# A minibinder against an Actinospica anti-sigma factor antagonist

The binder covers a mostly helical surface on an anti-sigma factor antagonist from Actinospica. Leucine, valine and phenylalanine side chains make this patch largely hydrophobic, with polar and charged residues around them.

Target sequence: MTPLEVQVDRDRPQAAVVTVRGEIDLTSAPRLREALIPAVEQGTTVLELSGVDFCDSSGLRVLVEAGHTARDGATSLRLAAVSPAVMQVLELVSAVEFFAMFPDVETALKD

Starting binder, 64 residues: MSIEEKARKKIDYYKIMLEDPIFDGLKEPIEKNRKEIKEAIKKVAEKNPELAEEFKKRLEEIES

The predicted pose of the binder on its target:
């Protein structure tokens, strides 16, 4: 448990890259939300998820909110290297096709 | 994960998705999940018909 590590990289002009490591649960989800929603509001955002080793409905809620935020603001949310823990939740709710997914950050940045 | 556990979790998440307004825009995933739950209940019924009936009743309660 414990602190979810979230890093925002804006060095590239075409997109922000948000990298997440750890567990996304009720306690940590606000940390992810605080980084992710503003990034998606400002422009194309790649969310790198390879380091997420736990995700529950709190995490799902943040991902869905970010997806809506991108659609509402005409920006783009792109998921890169989605970990098995996150993929399992998306599959349980049949929402895999709701998100644009890519094998890694570099591929996600090409679109 | 067993077929029974997977069915239970899909039902749990389906309830969450129907109750939380953040999910209102995911009509297609919600409908797909509902179909998958019905299919999963049929598979559970092959091995544990009493549990399948419990899941079916729970699905009906969620949608009532």
């Amino acid at each position: 448990m414990t602190p979810l590590e979230v890093q925002v990289d804006r060095d590239r002009p075409q997109a922000a890259v948000v990298t997440v490591r750890g567990e996304i649960d009720l306690t940590s989800a606000p940390r992810l939300r605080e980084a992710l929603i503003p990034a998606v509001e400002q422009g194309t955002t790649v969310l790198e998820l390879s380091g997420v080793d736990f995700c529950d409905s709190s995490g799902l809620r943040v991902l869905v909110e970010a997806g809506h935020t991108a659609r509402d603001g005409a920006t783009s949310l792109r998921l890169a290297a989605v970990s098995p823990a996150v993929m399992q939740v998306l599959e349980l709710v049949s929402a895999v096709e709701f998100f644009a997914m890519f094998p890694d950050v570099e591929t996600a940045l090409k679109d | 994960m067993s077929i029974e556990e997977k069915a239970r979790k899909k039902i749990d998440y389906y309830k969450i998705m129907l109750e939380d307004p953040i999910f209102d825009g995911l009509k297609e995933p919600i409908e797909k999940n509902r179909k998958e739950i019905k299919e999963a209940i049929k598979k559970v019924a092959e091995k544990n018909p009493e549990l399948a009936e419990e899941f079916k009743k729970r699905l009906e309660e969620i949608e009532s």

The binder presents two helices and the loop between them. Its first helix lays Y13 across target S57, L60, V89, L92 and V93. Its loop meets target R61, V64 and F98, and its second helix runs past V93 and S94. Below, residues numbered 56 or higher belong to the target, and lower numbers to the binder.

All structures and changes in binding described here come from computation, not experiment. Each variant is compared with the parent sequence, the best design up to that point.

## 1. Positions 23, 26 and 36

Replacing F with L at position 23, L with D at 26 and E with S at 36 is predicted to diminish binding sharply. Binder L23 keeps the old contacts, but D26 leaves target V64 and F98 for a salt bridge with R71, and S36 loses the hydrogen bond to S94. The new charge pairing probably cannot repay the lost hydrophobic cover.

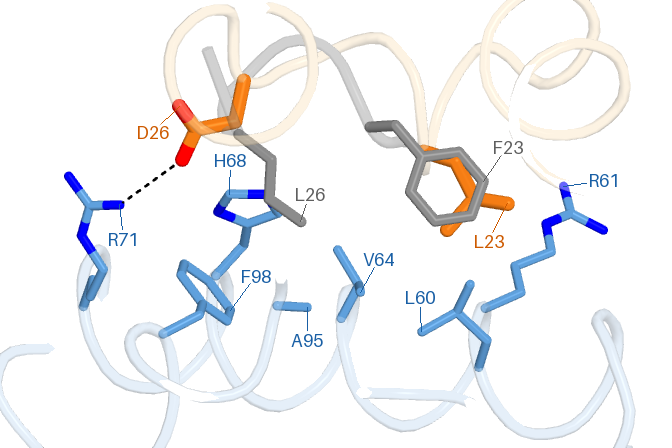
F to L at 23 and L to D at 26 near target V64, R71 and F98, with old side chains gray, new ones orange and target residues blue. The close-ups each come from a single predicted structure, whose polar contacts are dashed; some don't hold up in repeat predictions, and the text doesn't count them.

## 2. Positions 6 and 26

With K to R at position 6 and L to M at 26, the binder is predicted to bind more tightly. R6 only grazes target E91 and L92, while loop residue M26 rests on V64 and F98 as leucine did. Flexible methionine may fit better, though the contacts show no clear cause. This variant becomes the parent sequence.

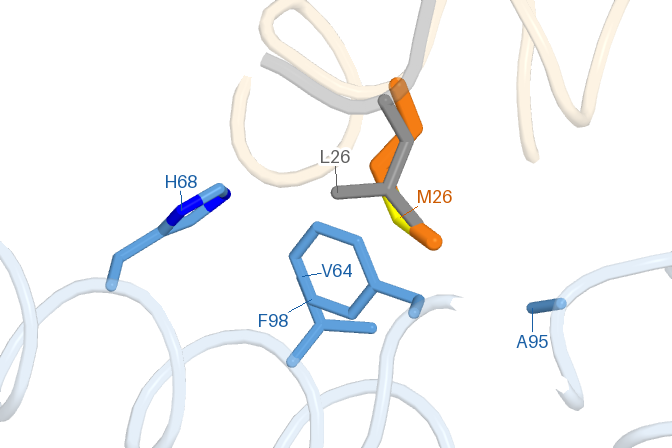
L to M at 26, with target V64, H68, A95 and F98.

## 3. Positions 6, 16 and 20

This variant combines R to Q at position 6, I to E at 16 and D to F at 20, and is predicted to bind far worse. Q6 remains peripheral. E16 gains a hydrogen bond to target S57 and a salt bridge to R61, while F20 still touches R61 but cannot pair with its charge. Moving the acid from loop to helix may be a poor substitute.

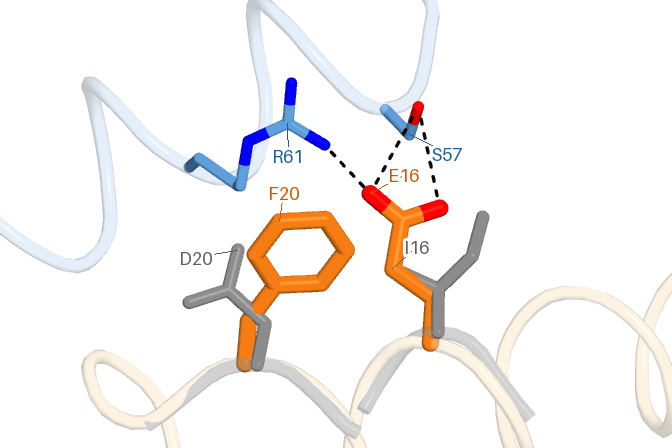
I to E at 16 and D to F at 20, with target S57 and R61.

## 4. Positions 23 and 36

Changing F to M at position 23 and E to Y at 36 is predicted to impair binding. M23 still meets target L60, R61 and V64, but without a broad ring. Y36 drops the hydrogen bond to S94, and binder K10 loses its hold on L92, so the cost may lie on either side of the patch.

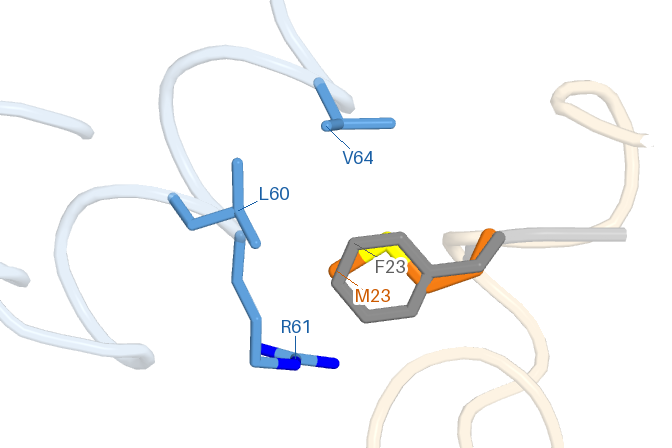
F to M at 23, with target L60, R61 and V64.

## 5. Positions 9 and 10

K to E at both positions 9 and 10 is predicted to weaken binding greatly. The parent's first-helix lysines lie against target L92, and K10 hydrogen-bonds to its backbone. The glutamates scarcely reach it. Being shorter and unable to donate that bond, they seem ill suited here, and nearby target E91 may repel them.

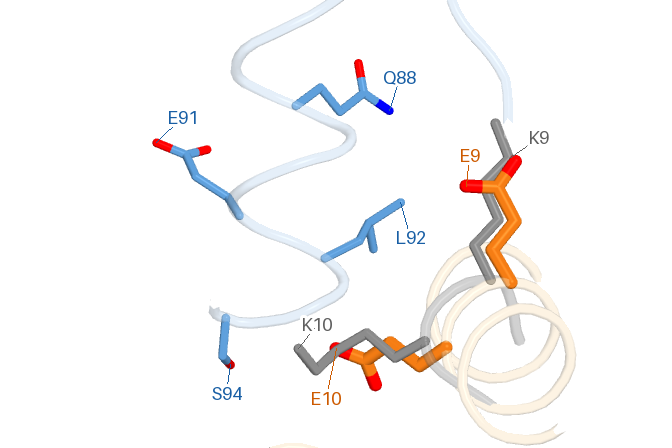
K to E at 9 and 10, with target Q88, E91, L92 and S94.

## 6. Positions 22, 23 and 33

Together, I to V at position 22, F to Y at 23 and N to T at 33 are predicted to boost binding. V22 keeps its backbone hydrogen bond to target H68 and adds contact with V64. Y23 stays on L60 and V64 and gains a hydrogen bond to the backbone of R61, while T33 touches V93 more lightly than asparagine did. The gain cannot be assigned to one replacement, and all three carry forward.

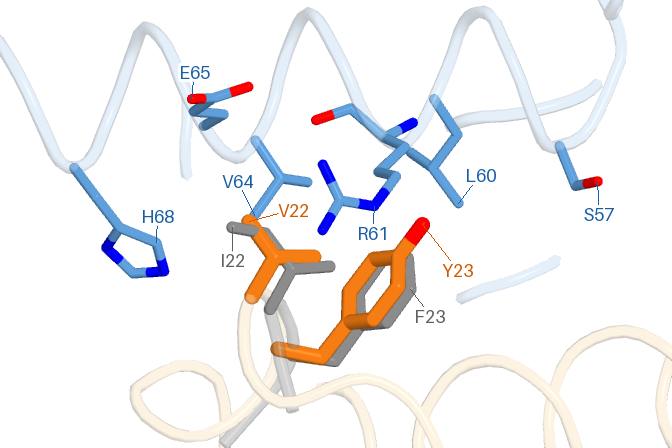
I to V at 22 and F to Y at 23, with target L60, R61, V64 and H68.

## 7. Positions 10, 26 and 33

The binder is predicted to bind more weakly with K to E at position 10, M to L at 26 and T to D at 33. L26 preserves the hydrophobic contacts, and D33 adds hydrogen bonds to target S94. E10 again loses the bond to the L92 backbone, a plausible source of the decline.

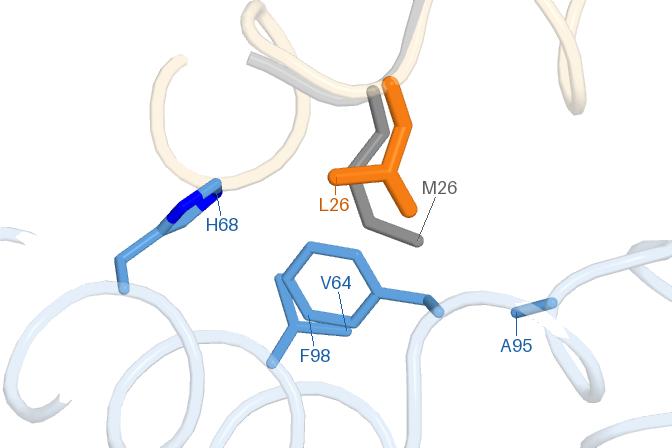
M to L at 26, with target V64, H68, A95 and F98.

## 8. Positions 10, 20 and 36

K to I at position 10, D to L at 20 and E to R at 36 are predicted to impair binding severely. The variant has no reliable modelled placement, so its contacts are unknown. It removes the side chains that bond to target L92 and R61 in the parent, which may leave too little to orient the binder.

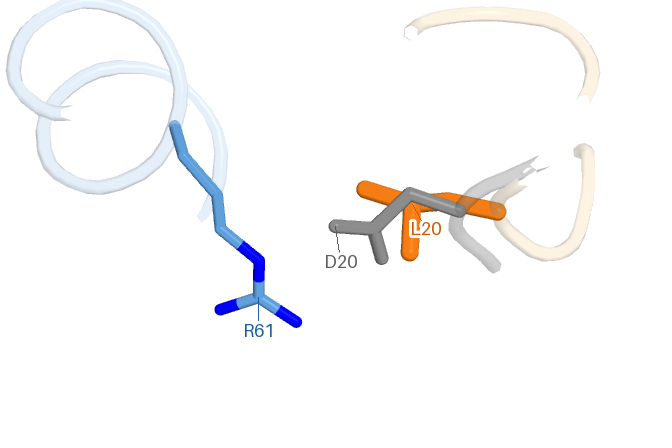
D to L at 20 beside target R61, with the variant laid onto the parent's pose.

## 9. Positions 6 and 22

A variant with R to F at position 6 and V to F at 22 is predicted to bind much more weakly. F6 only brushes target L92. F22 reaches toward G67, F98 and F99, and the binder shifts, breaking the D20 salt bridge to R61 and the Y13 hydrogen bond to S57. The ring seems too bulky for valine's site.

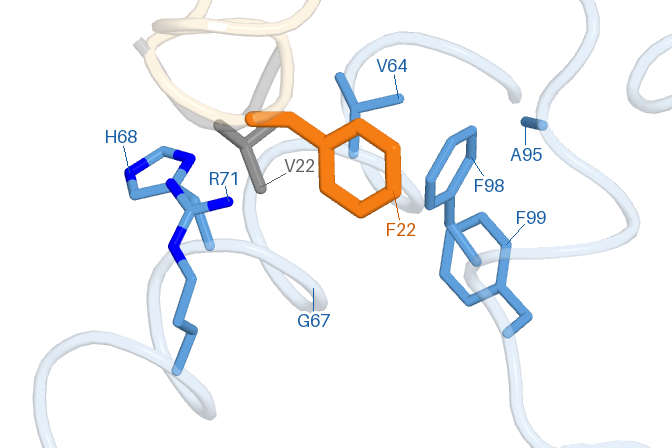
V to F at 22 near target V64, H68, F98 and F99, with the old binder laid onto the new pose.

## 10. Positions 6, 23 and 33

Here R to K at position 6, Y to F at 23 and T to D at 33 are predicted to diminish binding. K6 loosens contact with target L92, and F23 lacks the hydroxyl for bonding to the R61 backbone. D33 again bonds to S94, but holding a charge beside hydrophobic V93 could offset that benefit.

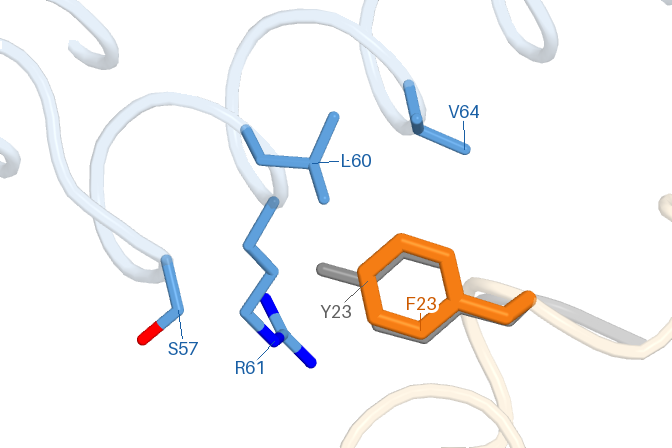
Y to F at 23, with target S57, L60, R61 and V64.

## 11. Positions 6, 32 and 46

R to L at position 6, K to A at 32 and E to K at 46 are predicted to improve binding. L6 and A32 make less contact with target L92 and S94 than their predecessors, and position 46 stays off the interface. Binder K9 regains its contact with L92, but otherwise the contacts leave the gain unexplained. This is the new parent sequence.

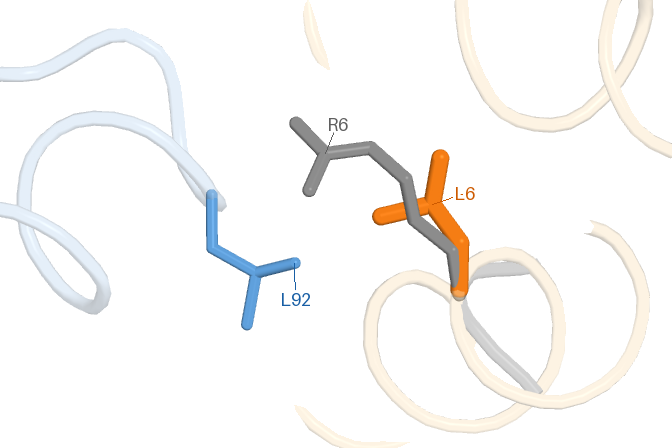
R to L at 6, beside target L92.

## 12. Positions 10, 17 and 36

With K to W at position 10, M to Y at 17 and E to S at 36, the design is predicted to bind worse. W10 retains lysine's contacts with target L92, and Y17 adds a hydrogen bond to the V93 backbone. However, S36 no longer reaches S94, and binder T33 loses its own bond to V93. These second-helix losses may outweigh the addition.

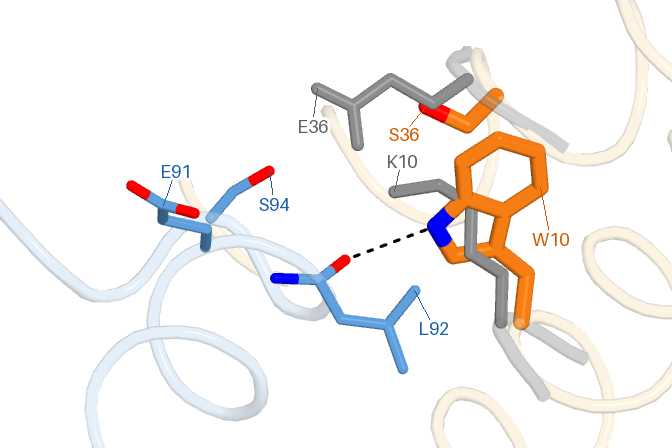
K to W at 10 and E to S at 36, with target E91, L92 and S94.

## 13. Positions 6, 23 and 26

Replacing L with F at position 6, Y with F at 23 and M with Q at 26 is predicted to diminish binding greatly. F6 settles on target L92, and F23 gives up the bond to R61. Polar Q26 turns from V64 and F98 toward H68, probably uncovering the same hydrophobic spot that aspartate abandons in variant 1.

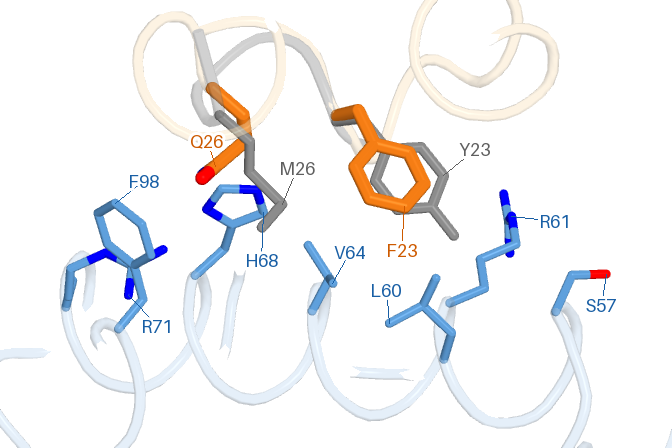
Y to F at 23 and M to Q at 26, with target R61, V64, H68 and F98.

## 14. Positions 13 and 26

The pairing of Y to K at position 13 and M to F at 26 is predicted to bind far more weakly. No dependable arrangement of the complex emerges. In the parent, Y13 covers target L60, V89, L92 and V93, where a lysine charge would probably be costly to bury. F26 may contribute too.

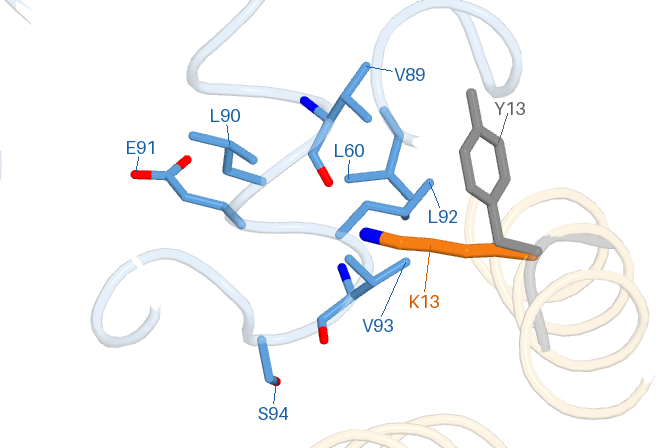
Y to K at 13 near target L60, V89, L92 and V93, with the variant laid onto the parent's pose.

## 15. Positions 13, 22 and 26

Y to L at position 13, V to T at 22 and M to Y at 26 are predicted to impair binding heavily. L13 loses target D56, L60 and V89, along with the hydrogen bond to S57. T22 trades the bond to H68 for one to R61, while Y26 stays on V64 and F98. Hydrophobicity alone seems insufficient at 13 without tyrosine's reach and hydroxyl.

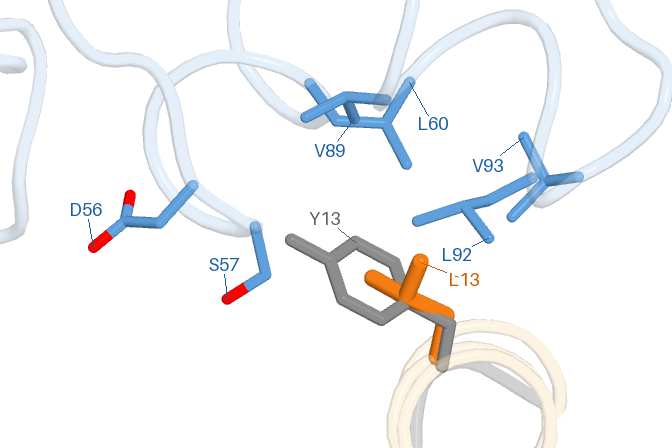
Y to L at 13, with target D56, S57, L60, V89, L92 and V93.

## 16. Positions 23, 26 and 29

Y to F at position 23, M to L at 26 and P to A at 29 are predicted to leave binding about the same, and the parent stays. F23 and L26 keep target L60, V64 and F98 covered, and A29 remains marginal. The Y23 hydrogen bond thus looks dispensable here, suggesting that the declines in variants 7 and 10 owe more to their other replacements.

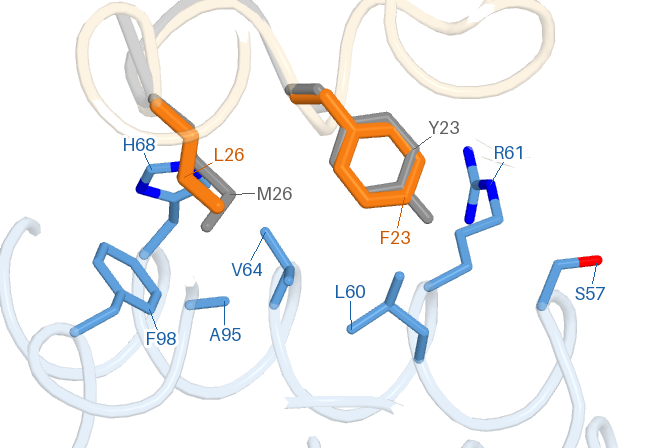
Y to F at 23 and M to L at 26, with target L60, R61, V64 and F98.

## 17. Positions 17, 26 and 29

A binder carrying M to Q at position 17, M to I at 26 and P to A at 29 is predicted to bind much worse. Q17 adds a hydrogen bond to the target V93 backbone, I26 retains V64 and F98, and A29 reaches F98, though K10 packs less against L92. The contacts hardly explain so large a loss. A polar amide against V93, or isoleucine's branched shape, may fit poorly.

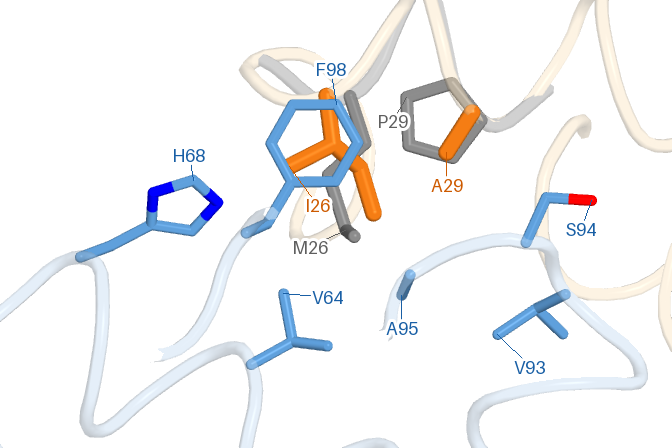
M to I at 26 and P to A at 29, with target V64, V93 and F98.

## 18. Positions 22, 23 and 33

V to A at position 22, Y to F at 23 and T to Q at 33 are predicted to diminish binding steeply. A22 loses target E65 and the backbone bond to H68, and Q33 touches V93 without threonine's hydrogen bond. Since variant 16 tolerates F23, the other two replacements are likelier causes.

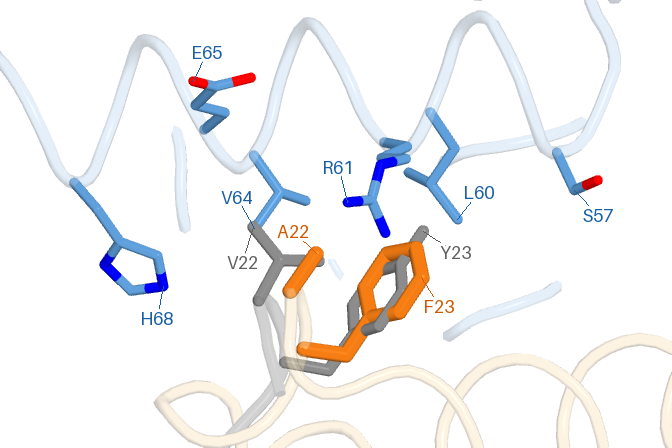
V to A at 22 and Y to F at 23, with target R61, V64, E65 and H68.

## 19. Positions 20, 23 and 36

With D to N at position 20, Y to R at 23 and E to A at 36, the binder is predicted to bind far worse. Its position on the target is too uncertain to read contacts. The replacements remove the charge partner of target R61 and the side chain that bonds to S94, and put a positive charge where a ring covered L60 and V64. Any of these could contribute.

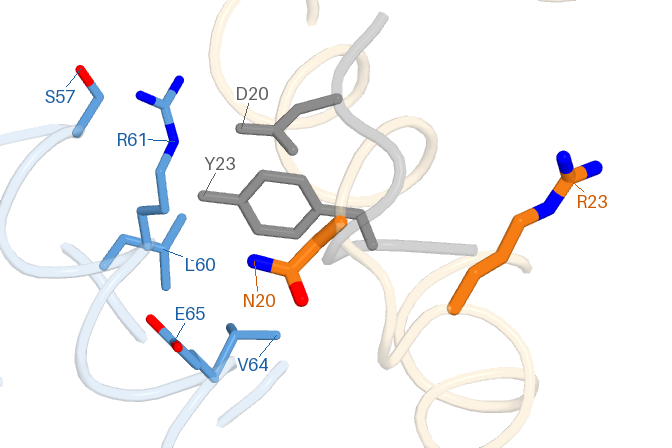
D to N at 20 and Y to R at 23 near target L60, R61 and V64, with the variant laid onto the parent's pose.

## What this target wants from a binder

The best design overall is variant 11, which accumulates the replacements of variants 2, 6 and 11. It is predicted to bind far more tightly than the starting binder, with a confidently modelled interface.

Final sequence: MSIEELARKKIDYYKIMLEDPVYDGMKEPIEATRKEIKEAIKKVAKKNPELAEEFKKRLEEIES

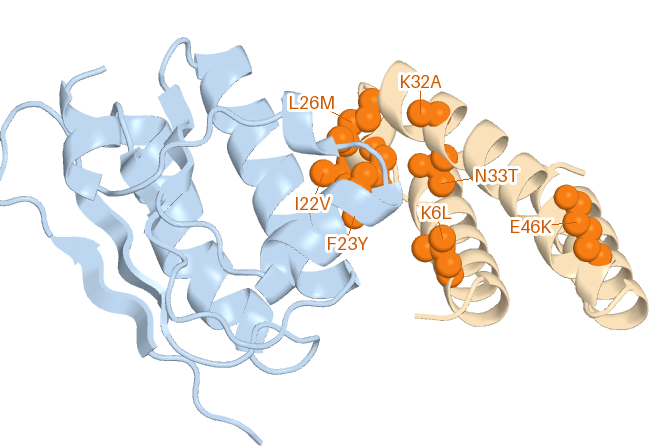
The final complex, with the target pale blue, the binder pale orange and side chains that differ from the start as orange spheres.

Because every variant changes several residues, preferences at single positions are inferences. The predictions favor continuous hydrophobic cover: tyrosine at binder position 13 over target L60, V89, L92 and V93, methionine at 17 on V93, tyrosine or phenylalanine at 23 on L60 and V64, and methionine or leucine at 26 on V64 and F98. Position 22 appears to suit a medium-sized side chain such as valine, with its backbone bonded to H68.

Around this core, the predictions favor binder K9 and K10 against target L92, D20 paired with R61, T33 bonded to the V93 backbone and E36 bonded to S94. They disfavor variants with acids at 9 or 10, charged or small polar residues in the hydrophobic core, a ring or alanine at 22, or no acid at 20. Extra hydrogen bonds and salt bridges are not expected to compensate for uncovering the hydrophobic patch.